The binder covers a mostly helical face of ribosome hibernation promoting factor from Planctomycetota, along with an adjoining loop and strand. The target sequence may represent just one domain of the protein.

Target: MRVDVVGFKLEVTDAIRAHAETKAGKLPKFFDGTQQVTFRLTALGPGHGGFEVEVVVDVEKHDDFVAKATGDDLYLTIDSAVHKVTRQLTTFKEKLKQSGHHPR

Starting binder, an 88-residue minibinder: SEEEKIMKAIKRVAKKLVKQYKKEIKEASSEEELEDLLDDIVREIAQILRKQGLYPNPAEDEQAKELPEIDFDDIFELLKKAVKEFKQ

The two are predicted to dock like this:
């Protein structure tokens, strides 16, 4: 599984990258078809006081899963976005069980 | 310990915010809607604790490397317990 961290109007430090990689590393445990995770980190600019985090999860044989979160704390916003995309993966996995298909 | 102090603060703030968001919690029409609301509440809990000096901001605080092992998922689970108790 590959993890990419891309910053827009902010510098992606080693600490930010390590945090994102740690949180992404949990995703294959929820869905083993996970191939790549991309974090898009955007500083919202002066006067808005926040960050937007988009997490894109590339899953084998399926369209990407995408979740977004916003917040004043970049690290907590990363956590929130990962938690949201995890719910999407879990919901998709449950739908496949009901249809008689079982993702790997 | 410092972790126990932070855990107690999380529980206190979580119960307060559950009361504050009582209407929104009751009006959530699905488990997914509720969990999205709870994600937002977890971020608010962390921000409140930071103002009290109990939860450093890694982006702005060099002491972030010494953070307790309490993370977003731990706060979320404590909040879920508070919501469950509230609905009983």
């Amino acid at each position: 599984m590959r993890v990419d961290v891309v910053g827009f109007k902010l510098e992606v430090t080693d600490a930010i990258r390590a945090h994102a990689e740690t949180k992404a590393g949990k995703l294959p445990k929820f869905f083993d078809g996970t191939q790549q995770v991309t974090f898009r980190l955007t500083a919202l600019g002066p006067g808005h006081g926040g960050f937007e985090v988009e997490v894109v999860v590339d899953v084998e044989k399926h369209d990407d899963f995408v979740a977004k979160a916003t917040g004043d704390d970049l690290y907590l916003t990363i956590d929130s976005a990962v938690h949201k995309v995890t719910r999407q993966l879990t919901t998709f996995k449950e739908k496949l069980k009901q249809s008689g298909h079982h993702p790997r | 310990s410092e972790e126990e102090k932070i855990m107690k603060a999380i529980k206190r703030v979580a119960k307060k915010l559950v009361k504050q968001y009582k209407k929104e919690i009751k009006e959530a029409s699905s488990e997914e809607e509720l969990e999205d609301l709870l994600d937002d509440i977890v971020r608010e809990i962390a921000q409140i604790l930071r103002k009290q000096g109990l939860y450093p901001n890694p982006a702005e605080d060099e002491q972030a490397k010494e953070l307790p092992e309490i993370d977003f998922d731990d706060i979320f689970e404590l909040l879920k317990k508070a919501v469950k108790e509230f609905k009983q």

All structures and binding effects here come from computation, not experiment. Each trial mutates the incumbent, the best design so far, and is compared with it. Mutations always refer to the binder.

## Trial 1: position 43

Q: Does the R43Q variant gain or lose predicted affinity for the target?

A: It gains a great deal and becomes the incumbent. In binder helix 2, R43 hydrogen-bonds to target S80 and the T70 backbone, but sits near the like-charged target K84. Glutamine keeps the T70 bond and rests against target L76 and S80, while binder Q47 also reaches L76. Removing charge repulsion probably outweighs losing the S80 bond.

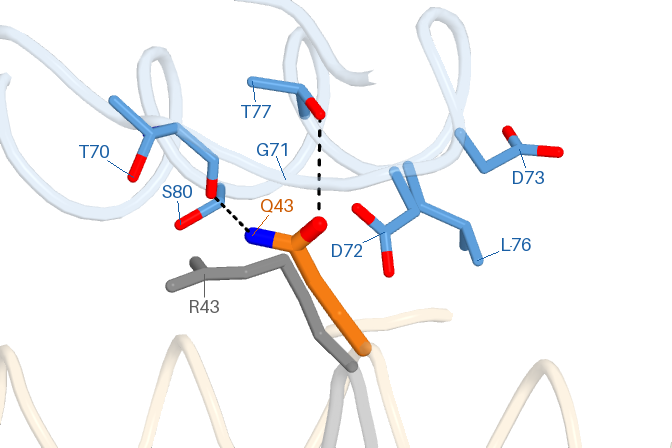
R43Q near target T70, L76 and S80, with the old side chain gray, the new one orange and target residues blue. Dashes in these pictures mark polar contacts in a single prediction; the text goes by what most predictions agree on, which may be fewer bonds.

## Trial 2: positions 35, 39, 47 and 63

Q: Imagine the incumbent with E35A/D39E/Q47K/Q63E. How would its affinity compare?

A: Predicted affinity is higher, and all four mutations carry forward. In helix 2, the longer E39 keeps the hydrogen bond to target H83 and adds salt bridges to K84 and R87. K47 pairs with target D72 while still touching L76. A35 gives up a salt bridge to target R87 but stays against it, and binder E32 gains a backbone hydrogen bond to that arginine. Position 63, in helix 3, remains off the interface. Better charge pairing may explain the gain, but no single mutation can claim it.

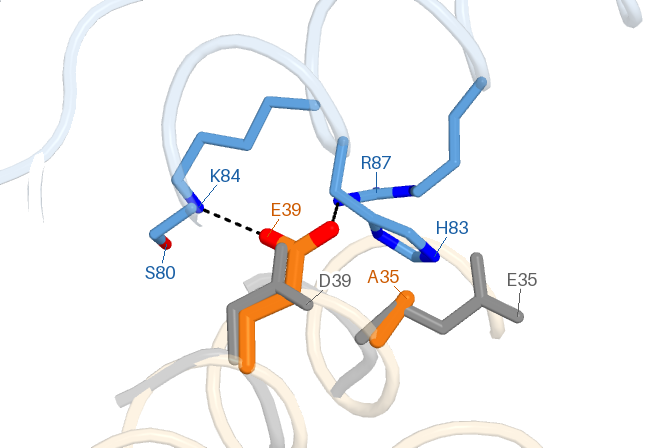
D39E and E35A beside target S80, H83, K84 and R87.

## Trial 3: positions 32, 50, 71 and 72

Q: How does E32W/R50N/D71Y/F72W alter the interaction with the target?

A: The predicted interaction is greatly diminished, and no reliable bound arrangement emerges. In the incumbent, E32 has its backbone bond to target R87, R50 and D71 pair with target D73 and K26, and F72 lies against target D79, S80 and H83. Lost charges or added bulk could be responsible.

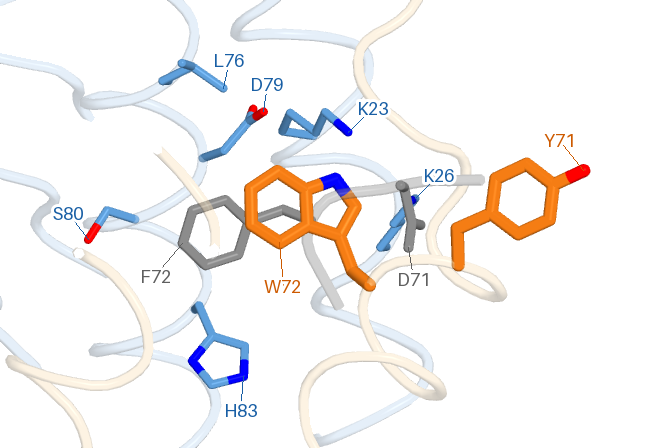
F72W and D71Y, overlaid on the incumbent's pose, near target K23, K26, D79, S80 and H83.

## Trial 4: position 78

Q: Does L78I gain or lose affinity?

A: Neither; predicted affinity is about the same, and the incumbent stays. This helix 4 position makes no lasting target contact with either side chain, so exchanging similar hydrophobic residues plausibly matters little.

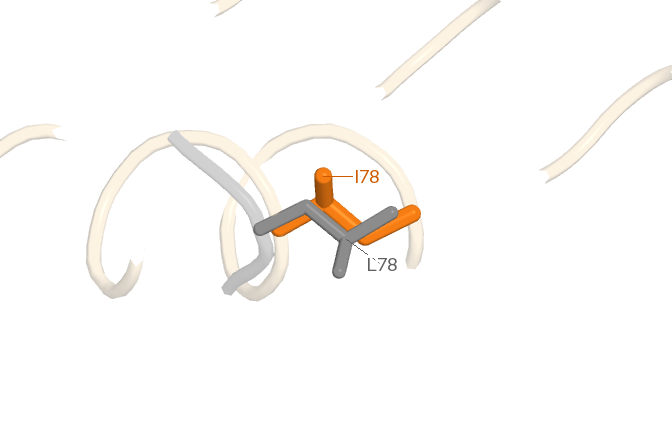
L78I, with no target residue close enough to draw.

## Trial 5: positions 14, 35, 39 and 40

Q: How would a version differing only by A14S/A35E/E39Q/D40E compare?

A: Its predicted affinity is much lower, so it is dropped. E35 forms a salt bridge with target R87, but neutral Q39 merely touches S80, giving up glutamate's links to H83, K84 and R87. The binder shifts, losing the bonds from its E32, D36 and Q43 to target R87, K84 and T70, respectively. New contacts, including binder D73 with target K23, apparently cannot compensate. Positions 14 and 40 stay off the interface, making 35 and 39 the likelier causes.

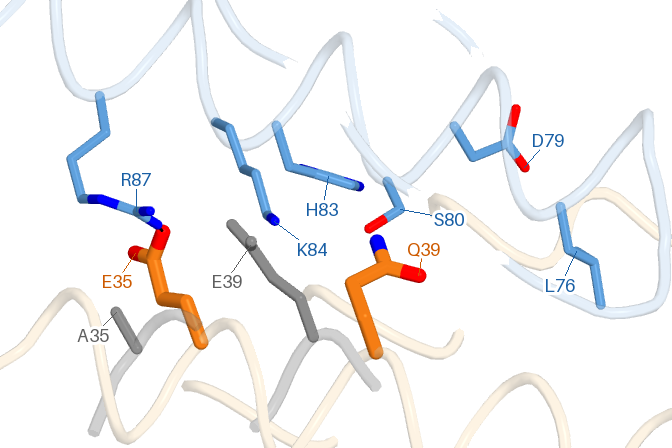
E39Q and A35E near target S80, H83, K84 and R87.

## Trial 6: positions 5, 22, 32 and 40

Q: What does K5R/K22A/E32N/D40E do to the interaction?

A: The modelled interaction is enhanced, and this variant becomes the incumbent. In helix 2, N32 keeps the backbone hydrogen bond to target R87 and adds another, as an amide oxygen can with arginine. Positions 5 and 22 in helix 1, and 40 in helix 2, have no persistent target contact before or after. N32 offers the visible explanation, though it is not tested alone.

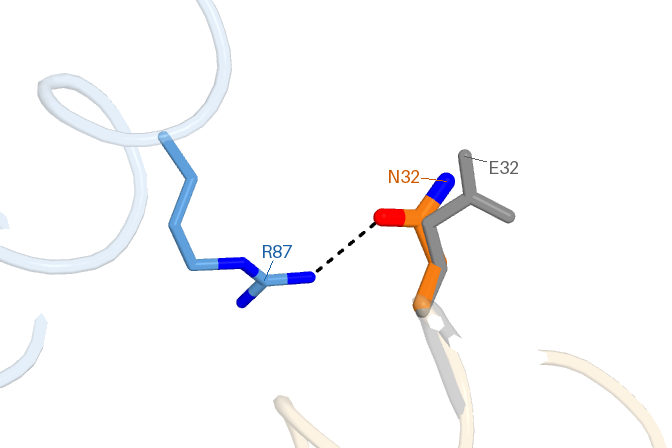
E32N beside target R87.

## Trial 7: positions 36, 50, 72 and 76

Q: Does D36R/R50Q/F72Y/F76D gain or lose affinity?

A: It is predicted to lose a great deal and is set aside. R36 forfeits aspartate's salt bridges to target K84 and R87. Q50 loses the pairing with target D73 and only grazes L76. Binder N32 and A35 also let go of target R87. In helix 4, Y72 and D76 keep their packing and add hydrogen bonds to target S80 and H83, respectively. These and other new bonds seem a poor trade for the charge pairs, although the four effects cannot be separated.

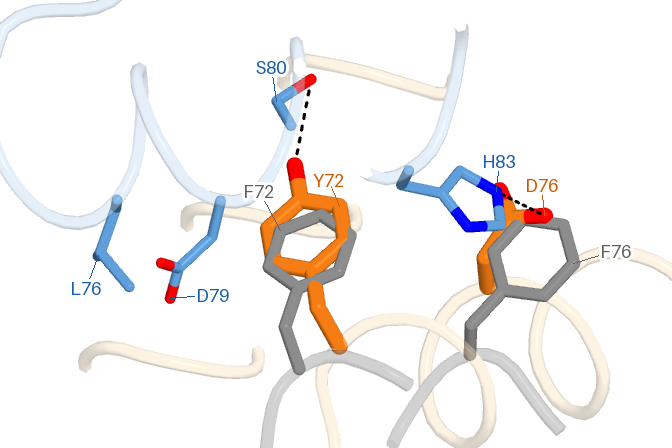
F72Y and F76D near target L76, D79, S80 and H83.

## Trial 8: position 55

Q: Suppose the only change is Y55K. How would affinity compare?

A: Predicted affinity is lower, so tyrosine stays. From a binder loop, Y55 leans on target L76, whereas lysine finds no stable partner. Binder P58 also leaves target Y75, though D71 gains a salt bridge to target K23. A broad ring probably covers this hydrophobic patch better than a flexible, charged chain.

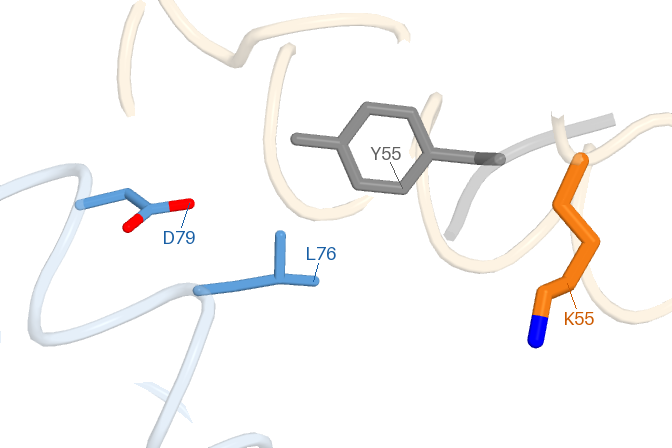
Y55K near target L76 and D79.

## Trial 9: position 71

Q: How does D71Y alter the interaction?

A: The predicted interaction is diminished, and the mutation is not kept. The loop residue D71 forms a salt bridge with target K26, while tyrosine only brushes K23 and K26. Binder E39 also loses its packing against target K84. This pair of lysines appears to prefer a negative charge to an aromatic ring.

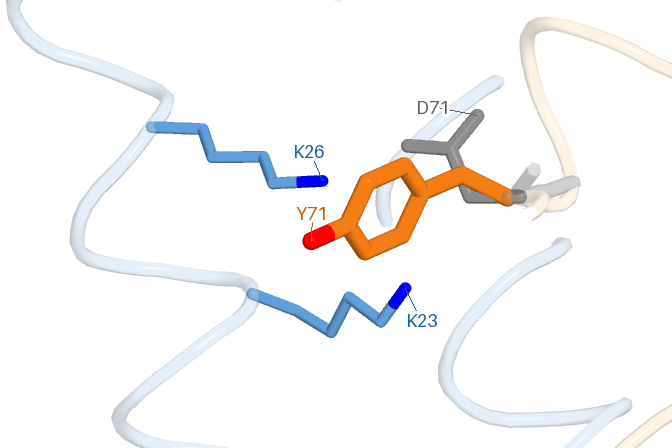
D71Y beside target K23 and K26.

## Trial 10: position 39

Q: Does E39Q gain or lose affinity?

A: Predicted affinity falls sharply, with no dependable docking, so E39 stays. Glutamate hydrogen-bonds to target H83 and forms salt bridges with K84 and R87. Glutamine is nearly the same size but neutral, which points to charge as the key property. This mutation may account for much of the loss in trial 5.

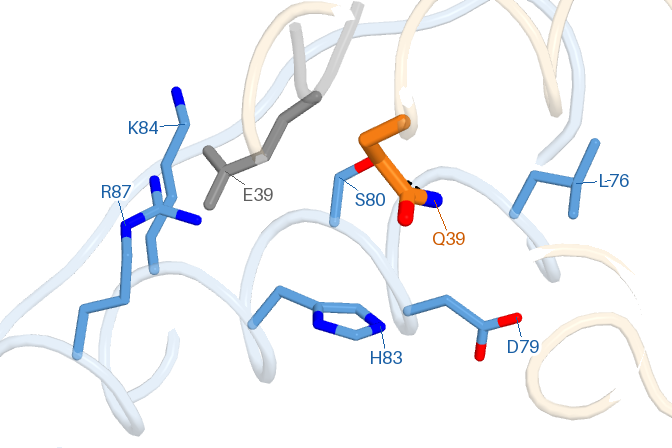
E39Q near target S80, H83, K84 and R87.

## Trial 11: positions 35, 39, 72 and 76

Q: Picture the incumbent with A35R/E39D/F72W/F76R. How would its affinity compare?

A: It is predicted to be far lower, and the variant, which has no convincing placement, is dropped. Arginines replace A35, beside target R87, and F76, against target H83, bringing positive charge toward a basic patch. D39 has less reach than glutamate, and W72 is bulkier than phenylalanine. Repulsion is a plausible cause; aspartate at 39 was compatible with docking in the starting design.

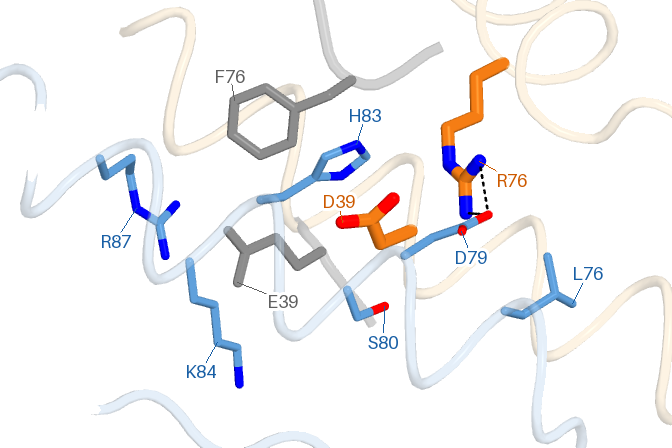
E39D and F76R near target S80, H83, K84 and R87.

## Trial 12: positions 39, 58, 71 and 72

Q: What effect does E39Q/P58V/D71E/F72I have on the interaction?

A: The computed interaction is greatly diminished, with no trustworthy complex, and the incumbent stands. The mutations alter P58 against target Y75, D71 opposite target K26, and F72 on the target helix around S80. Since E39Q alone has a similar result, little can be inferred about the other three.

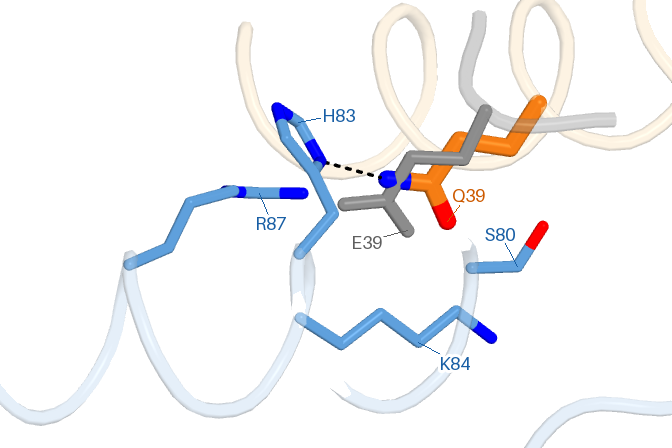
E39Q facing target S80, H83, K84 and R87.

## Trial 13: positions 39, 59, 71 and 72

Q: Does E39A/A59K/D71T/F72R gain or lose affinity?

A: It loses heavily in the prediction and is discarded. The binder sits differently, with A39 just skimming target S80 instead of holding H83, K84 and R87. K59 loses alanine's contact with target Y75, and T71 loses the salt bridge to target K26. R72 lies against target H19 and Y75, away from phenylalanine's site. Removing several anchors together probably lets the binder move.

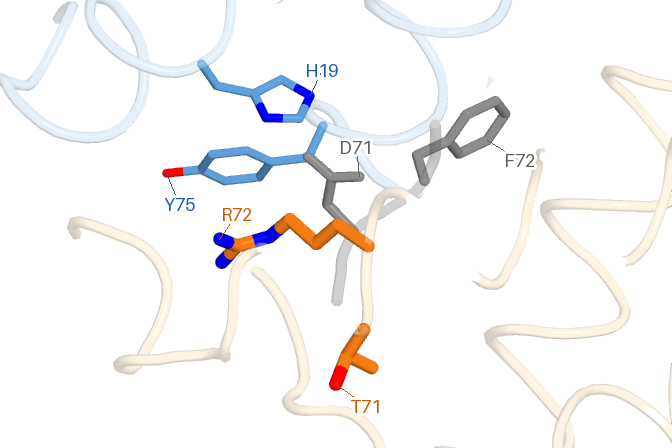
F72R and D71T near target H19 and Y75, with the old binder overlaid on the new pose.

## Trial 14: positions 32, 35, 50 and 70

Q: How would a version carrying N32D/A35K/R50Y/I70V compare?

A: Predicted affinity is much lower and the binding mode is unresolved, so nothing carries forward. D32 replaces an asparagine bonded to target R87, K35 brings like charge toward that arginine, and Y50 cannot form a salt bridge with target D73. Binder I70 is a loop residue outside the interface. The charge changes are the likely suspects, but none is isolated.

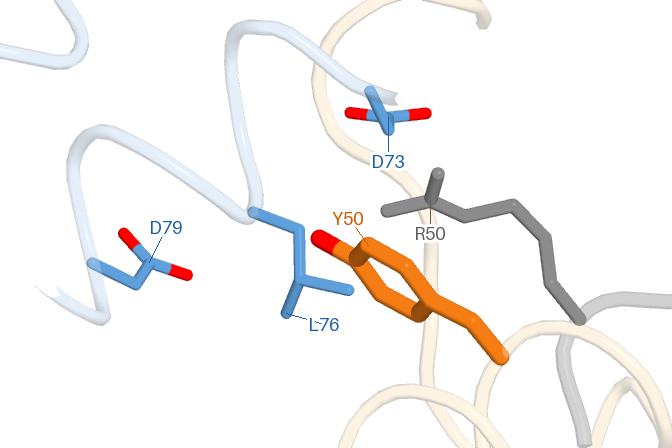
R50Y near target D73, L76 and D79.

## Trial 15: position 75

Q: How does I75V alter the interaction?

A: It leaves the predicted interaction essentially unaltered, and I75 is retained. Neither isoleucine nor the smaller valine engages the target from this helix 4 position, consistent with the lack of effect.

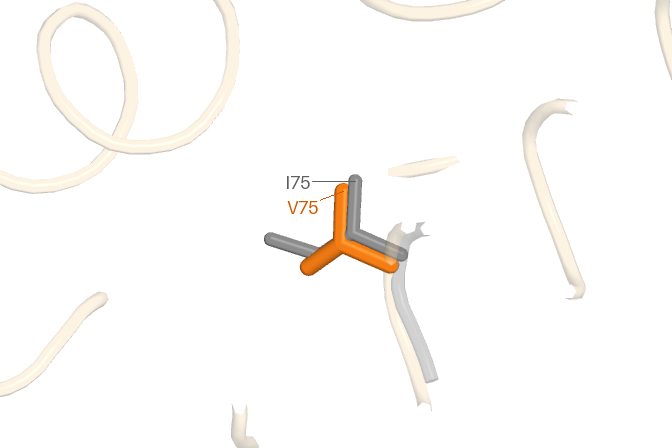
I75V, with no target residue near enough to show.

## Trial 16: position 35

Q: Does A35E gain or lose affinity?

A: It suffers a large predicted loss, so alanine stays. Glutamate does form a salt bridge with target R87, but binder N32 and D36 both lose their bonds to that arginine. Gains by binder E39 at target S80 and binder D73 at target H83 do not appear to compensate. E35 seems to compete for R87, whereas small alanine leaves it available to its neighbours.

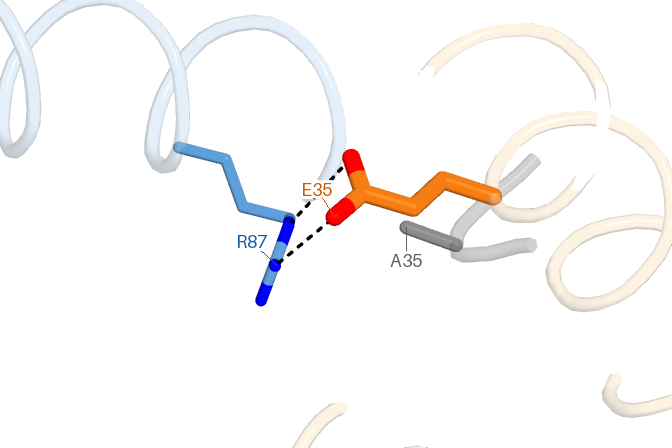
A35E beside target R87.

## The best design and its lessons

The best design comes from trial 6 and carries K5R/K22A/E32N/E35A/D39E/D40E/R43Q/Q47K/Q63E. It is predicted to bind far better than the start, with a confidently modelled interface.

Final binder: SEEERIMKAIKRVAKKLVKQYAKEIKEASSENELADLLEEIVQEIAKILRKQGLYPNPAEDEEAKELPEIDFDDIFELLKKAVKEFKQ

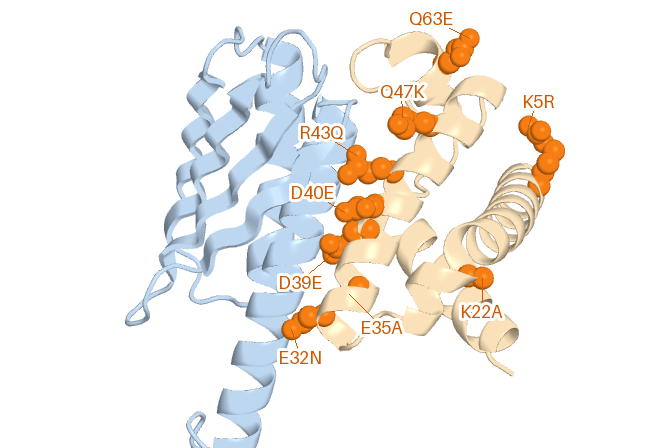
The whole final complex, with the target pale blue, the binder pale orange and side chains that differ from the start as orange spheres.

The predictions favor a binder whose helix 2 matches the target's charges. Target H83, K84 and R87 call for an acid at binder position 39, here glutamate, supported by D36, N32 and a small residue at 35. Position 43 suits neutral glutamine, which bonds to the target T70 backbone. Binder K47 and R50 supply positive charge for target D72 and D73, though neither is tested alone.

Beyond that helix, the predictions favor an aromatic residue at 55 against target L76 and an acid at 71 near target K23 and K26. Binder P58 and A59 cover target Y75, while F72 and F76 lie against H83; these positions change only in combinations, so their preferences are less certain.

Avoid neutralizing position 39, placing positive charge near target K84 and R87, or adding a salt bridge at 35 that displaces the bonds its neighbours already make.